Client: The target is a PfkB family carbohydrate kinase from Pseudomonadota, possibly one domain of it: MAVLRSQGSLSTVRAERQIVNFRGLFPEAADWLPLEAVARASSVLADPRWVEGAATLFREARARGIPTVLDGDMADAEVFERLLPLTDHAIFSEPALASFAGSAKDESLAALARFRCSVIAVTRGEGGVSWYENGQLHRRAAYAVDVVDTTGAGDVFHGAYALAIGVGLDVRNAMAFSAATAAMKCRHAGGRNGIPTINDCLAFMRTKP

The starting design is a 74-residue minibinder: QEEVEVIELNGDDDDDDDEILEIFKIMEDALEKGPKEGKPVRVYNLDKGKLIEFTSDDLEKNLDKLLEKLAKER

Modelled complex:
Amino acid sequence: MAVLRSQGSLSTVRAERQIVNFRGLFPEAADWLPLEAVARASSVLADPRWVEGAATLFREARARGIPTVLDGDMADAEVFERLLPLTDHAIFSEPALASFAGSAKDESLAALARFRCSVIAVTRGEGGVSWYENGQLHRRAAYAVDVVDTTGAGDVFHGAYALAIGVGLDVRNAMAFSAATAAMKCRHAGGRNGIPTINDCLAFMRTKP
Amino acid sequence: QEEVEVIELNGDDDDDDDEILEIFKIMEDALEKGPKEGKPVRVYNLDKGKLIEFTSDDLEKNLDKLLEKLAKER
């Protein structure tokens, strides 16, 4: 008893019922979607790997005025054609933008404005992030950190972004928070063998003139 | 400035530390005040065919650990 629910509150039981590893044909009906939980969502995030699931989630979220964030990783053009009309914030990887838009240049973001996303962005790793919002193109440099391991930096960026949007930060601050979180992920975060410590990070942050 | 304009918001290295600290404080303050009615922020993430629910409590613990390490290592 306790073991099955020791970490599992009621939310764990519901999450287990909703956590399905989809392979092959998946149900398209919304009954797998926990409507009452979605109604309480502050934001939703999806990648394009399961287009039917992402479209269902986004459609339900948008009907409730809940922001939708797309992790725009590599996918066929038809996937983006279906998902972008349901997306408030689309954040592409460089390869995905190049593949879908024909070019990963910042100007491609403006061309995708036809989908009526509130934000269309591209992340460039050390090249920072660019986004199109309210008819204007914005750019933010990456934070300068000693990169040790970039594994998961993109996932961290998108998760941090969805949280920031759900909290109610404006796009500029959401992008800054996401970039900072991803940068800290890439840095040595603690005293691991030969990895810079938090002291190194704090000293770096205190060098302001 | 008209149709497409590049706005570079921060490219100077000498302010990066202050900006990182400031944005983390902005997020910490927003999480403490609660975005609505004081209820946790909930994110639903459909990641690689799995539907994952997490709340600001889960993310606050991770952010708190980072901020705590930063403060402790002063």

How does it sit?

Consultant: The structures and binding outcomes here are all computed, not measured. The binder's first helix lays Ile20, Ile23, Phe24 and Met27 against a largely hydrophobic target face around Phe177. Binder residues 42 to 46 pair backbones with target residues 42 to 47, and the N-terminal loop follows target Leu137 to Arg139. Each mutant is compared with the reference, the best design so far. Replacements are in the binder, and the partners I name are the target's.

Client: How does I7N/N45M alter recognition of the target?

Consultant: Ile7 rests on His138 and makes backbone bonds to Leu137 and Arg139; Asn45 touches Leu45. Predicted recognition is about unchanged, so the reference stays. Asn7 trades His138 for a hydrogen bond to Gln136, and Met45 still meets Leu45. The loop's surviving backbone bonds may explain the tolerance.

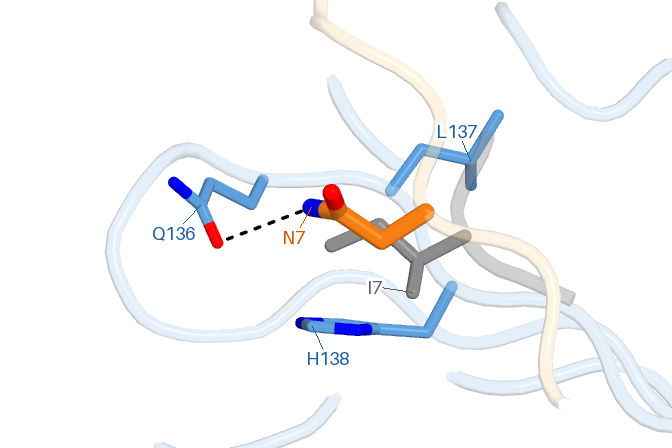
I7N beside target Gln136, Leu137 and His138, with the old side chain gray, the new orange and the target blue. Here and below, any dashes link polar atoms that lie close in one sampled model; the text goes by what most predictions agree on, which may be fewer bonds.

Client: What does P35T/N45L do to the bound state?

Consultant: Pro35 leans on Val167, and Asn45 on Leu45. The modelled bound state is destabilised. Leu45 of the binder keeps its partner, but Thr35 has none and the binder shifts. Losing proline's rigidity may contribute, though neither replacement is isolated.

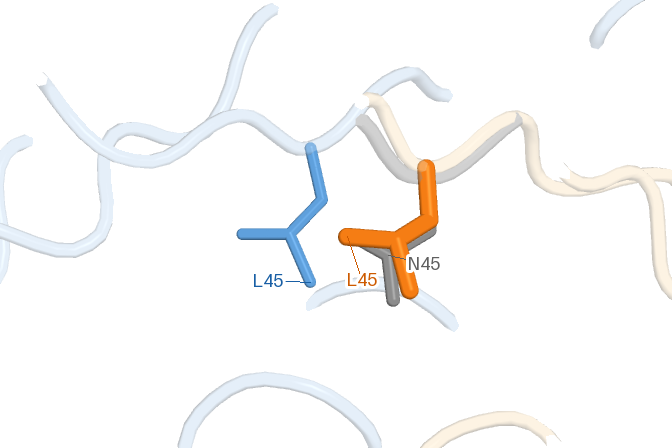
N45L beside target Leu45.

Client: Is E5Q/R42H a good idea for binding?

Consultant: Glu5 makes a backbone bond to Leu137; Arg42 lies against Arg40 and bonds to Ser42 and Ser43. A bad idea, as predicted binding drops. The hydrogen bonds survive, but His42 leaves Arg40, so arginine's long side chain may be useful there.

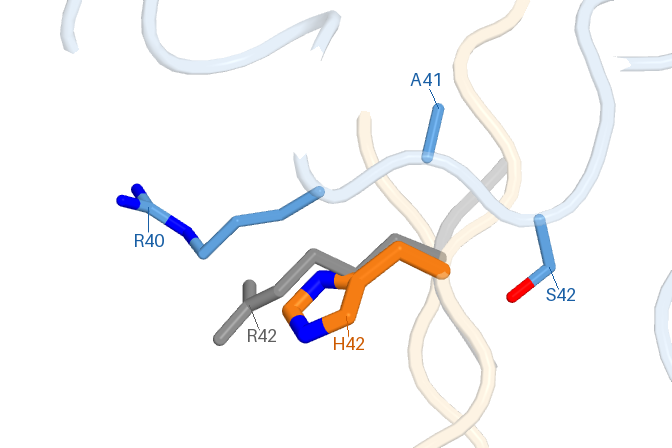
R42H with target Arg40, Ala41 and Ser42.

Client: How does V6L/Y44F affect recognition?

Consultant: Val6 touches Leu137 and Arg139; Tyr44 covers Ala37, Val38 and Ala41. Computed recognition worsens. Leu6 keeps both partners and Phe44 exchanges Ala41 for Val44, small changes that don't explain the loss.

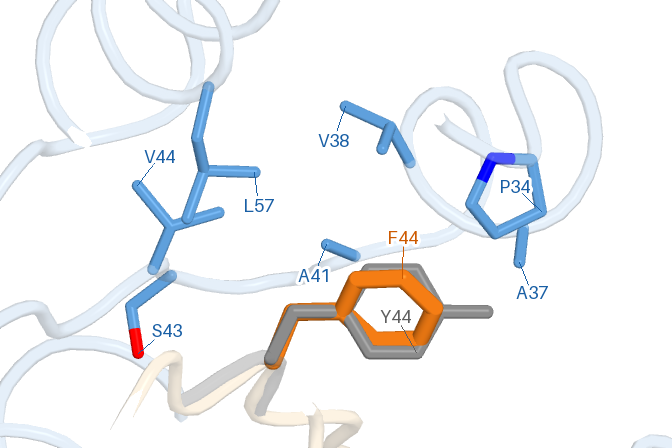
Y44F with target Ala37, Val38, Ala41 and Val44.

Client: How would you characterise the bound state with I20M/L66M?

Consultant: Ile20 sits against Tyr143, Ala180 and Met205, while Leu66 has no lasting partner. The bound state is predicted to be stabilised, and this mutant becomes the reference. In a shifted pose, Met20 reaches Met184 instead of Met205, and Met66 grazes Phe177 and Thr181. Flexible methionines may fit this hydrophobic face better, though the credit can't be divided.

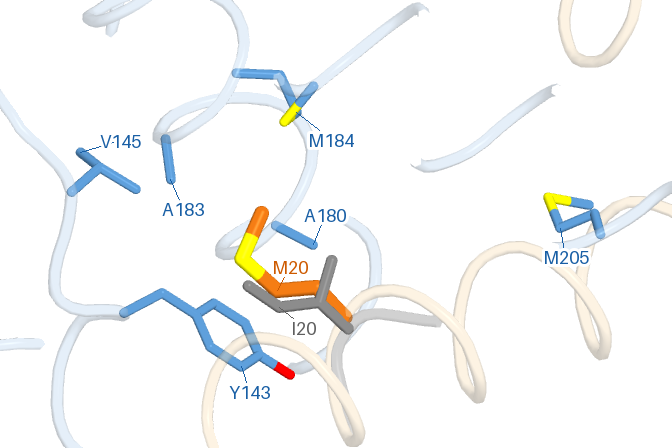
I20M with target Tyr143, Ala180, Met184 and Met205.

Client: V41L/R42F: good idea or bad?

Consultant: Val41 nestles against Leu163, Gly166 and Val167; Arg42 meets Arg40 and pairs with Ser42 and Ser43. Bad: predicted binding falls sharply. Both new residues only brush the target, and position 42 loses its backbone bonds. The added bulk probably upsets the strand pairing.

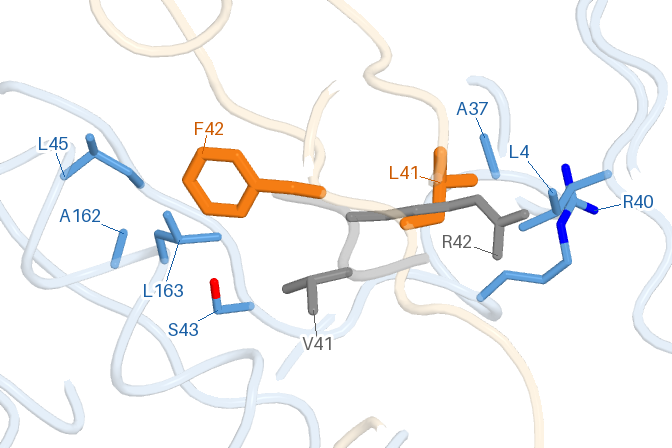
V41L/R42F near target Arg40, Ser43 and Leu163.

Client: How does A30L alter recognition?

Consultant: Ala30 touches Val167. Modelled recognition becomes much worse. Leu30 adds Leu169 and Phe177, but the binder moves, and its Asp16 and Met20 lose Tyr143. A larger side chain seems to lever the helix out of place.

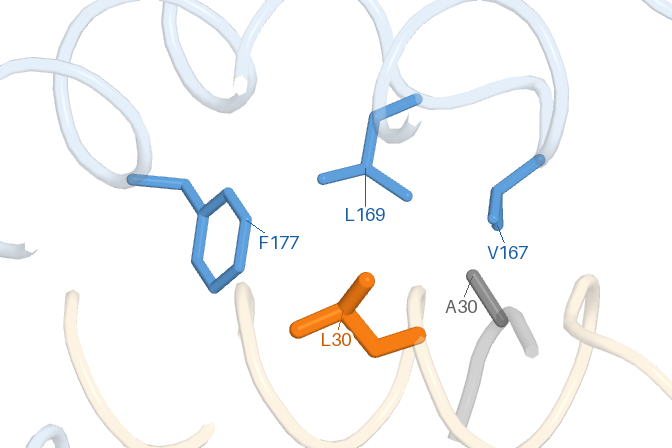
A30L with target Val167, Leu169 and Phe177.

Client: What is the impact of I52F on the bound state?

Consultant: Ile52, in the second strand, has no persistent partner. The computed bound state is stabilised, making this the reference. Phe52 has no partner either, but binder residues 59 and 60 gain backbone bonds to Asn199. The benefit is presumably indirect, perhaps through the binder's own packing.

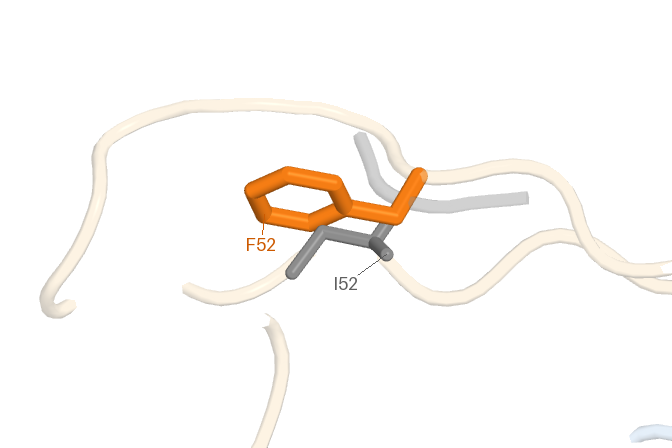
I52F, with no target residue near enough to draw.

Client: Is K48S/K69E a good move?

Consultant: Neither lysine holds on to the target. A good move: predicted affinity rises, and both replacements join the reference. The new residues also lack partners, while binder Phe24 and Glu60 gain Ile198 and other contacts fade. Less positive charge might suit the target's nearby arginines and lysines, but direct contacts don't explain it.

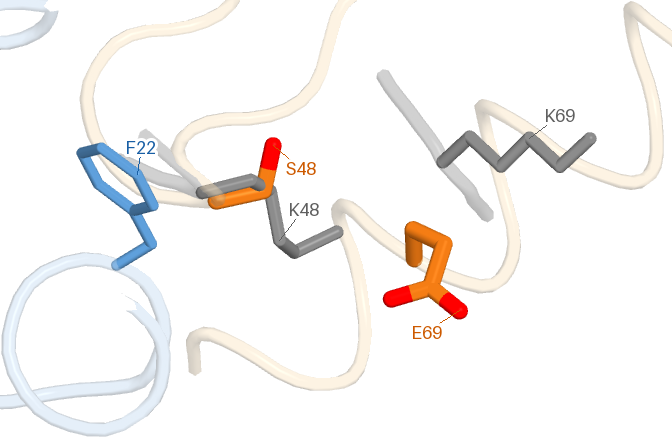
K48S/K69E with target Phe22.

Client: What happens to recognition with E19N/F54Y?

Consultant: Glu19 skims Arg140 and Tyr143; Phe54 rests on Leu163. Predicted recognition worsens greatly. Asn19 skims only Tyr143, Tyr54 keeps Leu163, and both binder helices lose contacts. A hydroxyl may be unwelcome in that hydrophobic spot, though the pair isn't separated.

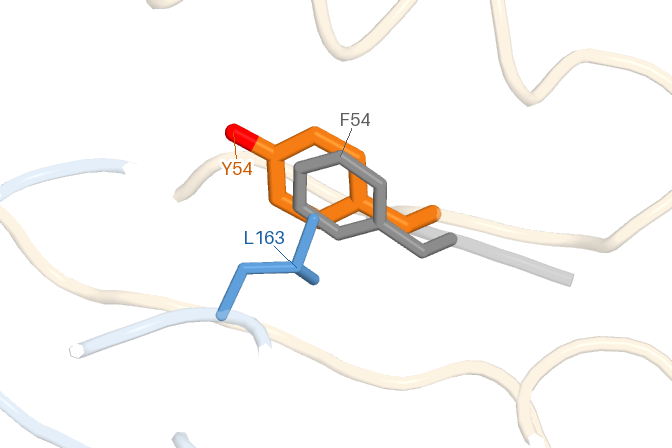
F54Y beside target Leu163.

Client: How does the bound state respond to Y44F/N62A?

Consultant: Tyr44 now covers Pro34, Ala37 and Leu57, and Asn62 has no regular partner. The modelled bound state is essentially unaltered; the reference stays. Phe44 keeps those contacts and adds Val38, while Ala62 stays clear. The ring apparently does the packing.

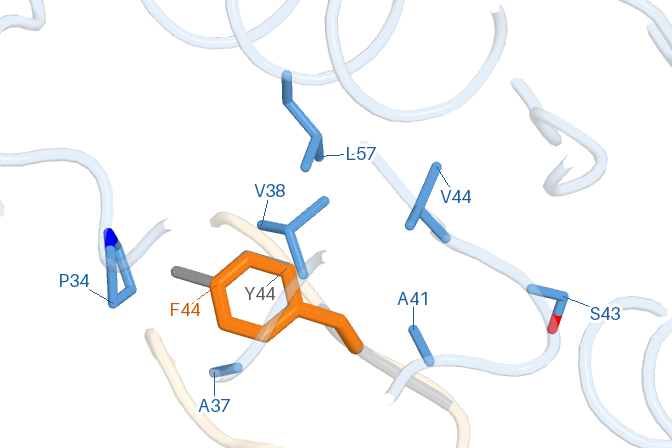
Y44F with target Pro34, Ala37, Val38 and Leu57.

Client: N45V: good or bad for binding?

Consultant: Asn45 only brushes Leu45 in this reference. Bad, with a steep fall in predicted binding. Val45 presses closer, but the pose changes and binder Met20 and Leu21 lose Met205, Leu202 and Arg206. Since methionine was tolerated in an earlier pair, valine's branching near the backbone may be the trouble.

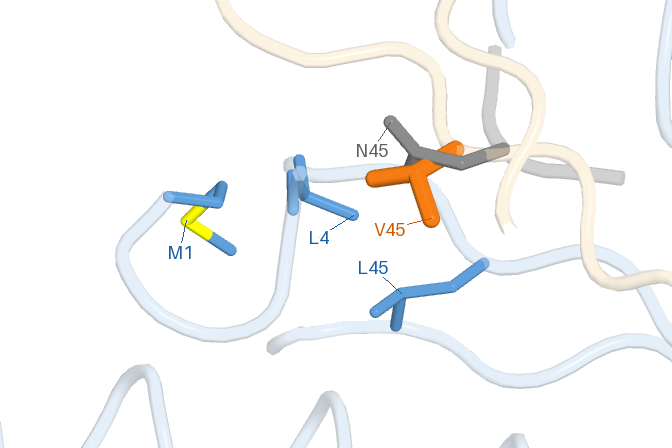
N45V with target Met1, Leu4 and Leu45.

Client: How does E5H/E73R change recognition?

Consultant: Glu5 forms a salt bridge with Arg172, and Glu73's backbone bonds to Arg49. Computed recognition holds level, so nothing is carried forward. His5 gives up the bridge and grazes Leu137; Arg73 keeps its bond despite the like charge. These charges seem to count for little.

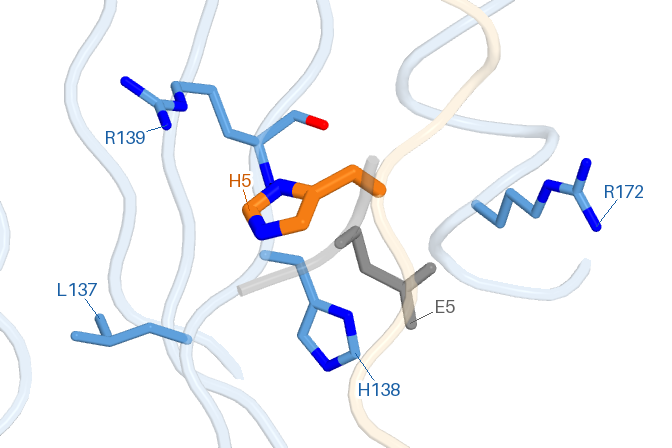
E5H with target Leu137, Arg139 and Arg172.

Client: What about the bound state with M20H/L46F?

Consultant: Met20 lies among Tyr143, Ala180, Met184 and Met205; Leu46 among Ala46, Trp50, Gly53, Ala54 and Leu57. The predicted bound state is strongly destabilised. His20 hydrogen-bonds to Tyr143 and Met205 but leaves Ala180 and Met184, and Phe46 loses Ala54. Polarity in one pocket or bulk in the other could be responsible.

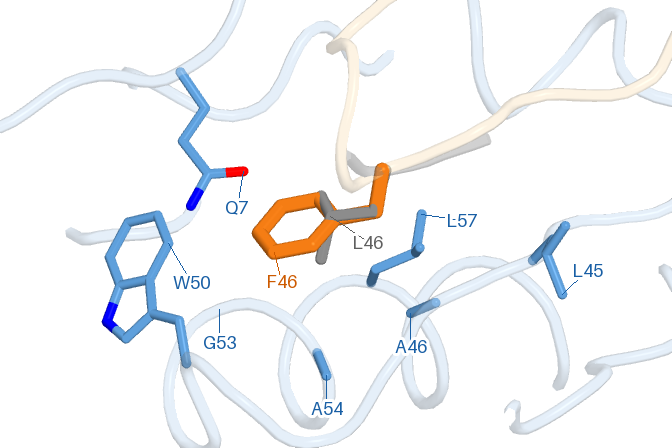
L46F with target Trp50, Gly53, Ala54 and Leu57.

Client: Is Y44F alone a good idea?

Consultant: Tyr44 touches Pro34, Ala37 and Leu57, with backbone bonds to Ser43 and Leu45. Neither good nor bad: predicted binding holds steady and the reference remains. Phe44 keeps all of these, so the hydroxyl looks dispensable. That points toward V6L in the earlier loss, although the reference differed then.

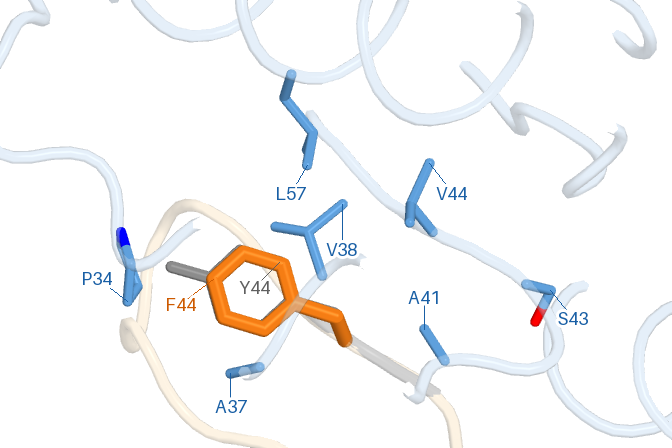
Y44F with target Pro34, Ala37, Ser43 and Leu57.

Client: How does E19R affect recognition?

Consultant: Glu19 lightly meets Arg140 and Tyr143. Modelled recognition is about the same, and the reference stands. Arg19 just reaches Tyr143. Tolerating a charge reversal suggests a peripheral position, and casts suspicion on F54Y in the E19N pair.

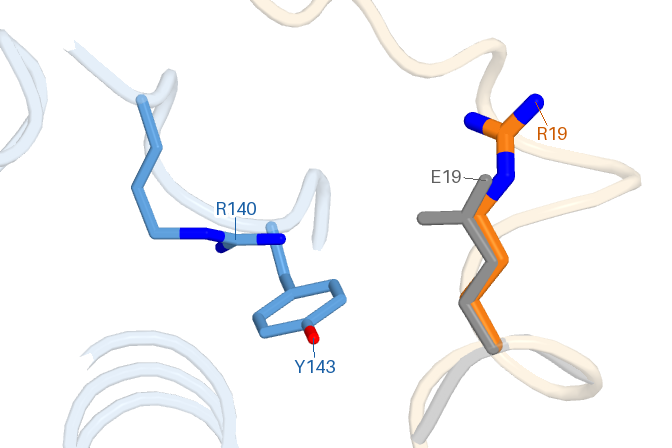
E19R with target Arg140 and Tyr143.

Client: How would you describe the bound state with S48M/M66E?

Consultant: Ser48 has no steady partner, and Met66 rests on Gly159. The computed bound state is greatly destabilised. Met48 stays clear, Glu66 hardly reaches Met184, and binder Asp17 and Met20 slip off Met205. A charge facing this hydrophobic surface is the likelier cause.

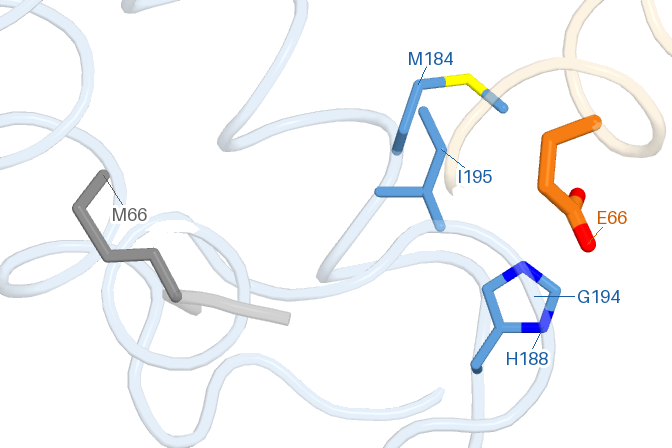
M66E near target Met184, His188 and Ile195, with the old binder laid onto the new pose.

Client: F24S/L67F: good idea or bad?

Consultant: Phe24 contacts Phe177, Met184, Ile198 and Leu202; Leu67 meets Val156 and Lys185. Bad, as predicted affinity drops heavily. Ser24 keeps only Leu202, while Phe67 spreads toward Gly159, Thr181 and Ile195 in a shifted pose. Its new contacts probably can't repay the loss of a central aromatic anchor, and may add crowding.

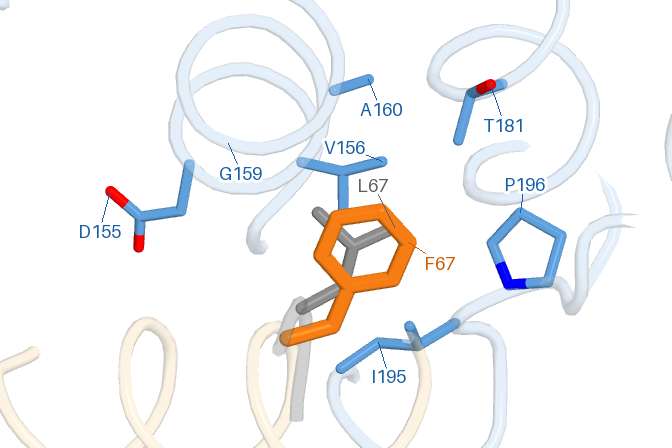
L67F with target Val156, Gly159, Thr181 and Ile195.

Client: Which design comes out best?

Consultant: The one carrying I20M/K48S/I52F/L66M/K69E, predicted to bind far better than the start, with a confidently modelled interface: QEEVEVIELNGDDDDDDDEMLEIFKIMEDALEKGPKEGKPVRVYNLDSGKLFEFTSDDLEKNLDKMLEELAKER

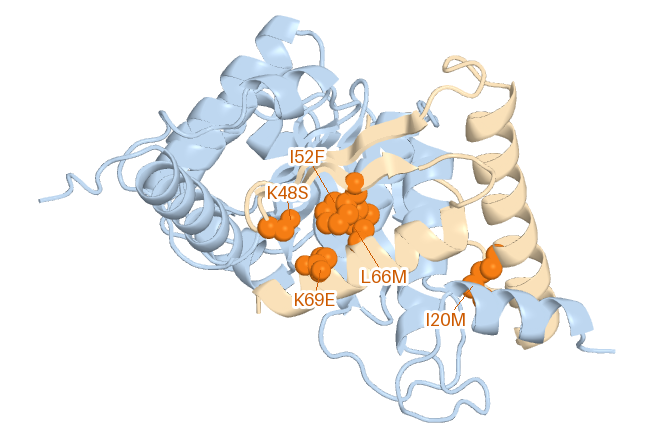
The final complex, target pale blue and binder pale orange, with side chains that differ from the start as orange spheres.

Client: So what does this target want from a binder?

Consultant: The predictions favor hydrophobic side chains at binder positions 20, 23, 24 and 27, against the target face around Phe177 and Met184, with methionine at 20 and an aromatic at 24. The second helix adds Leu63, Met66 and Leu67, and binder Asp17 and Asp64 form salt bridges to target Arg187 and Lys185.

They also favor intact strand pairing with target Ser42 to Leu45, using binder Val41, Arg42, either tyrosine or phenylalanine at 44, and Leu46. Away from direct contact, Phe52 and the Ser48/Glu69 pair help, while charge at 5, 19 and 73 appears negotiable.

Avoid leucine at 30 and valine at 45, each costly on its own. On the weaker evidence of paired replacements, avoid extra bulk at 41, 42 and 46, and polar groups at 20, 24, 54 and 66. A new local contact is a poor bargain when it unseats the first helix.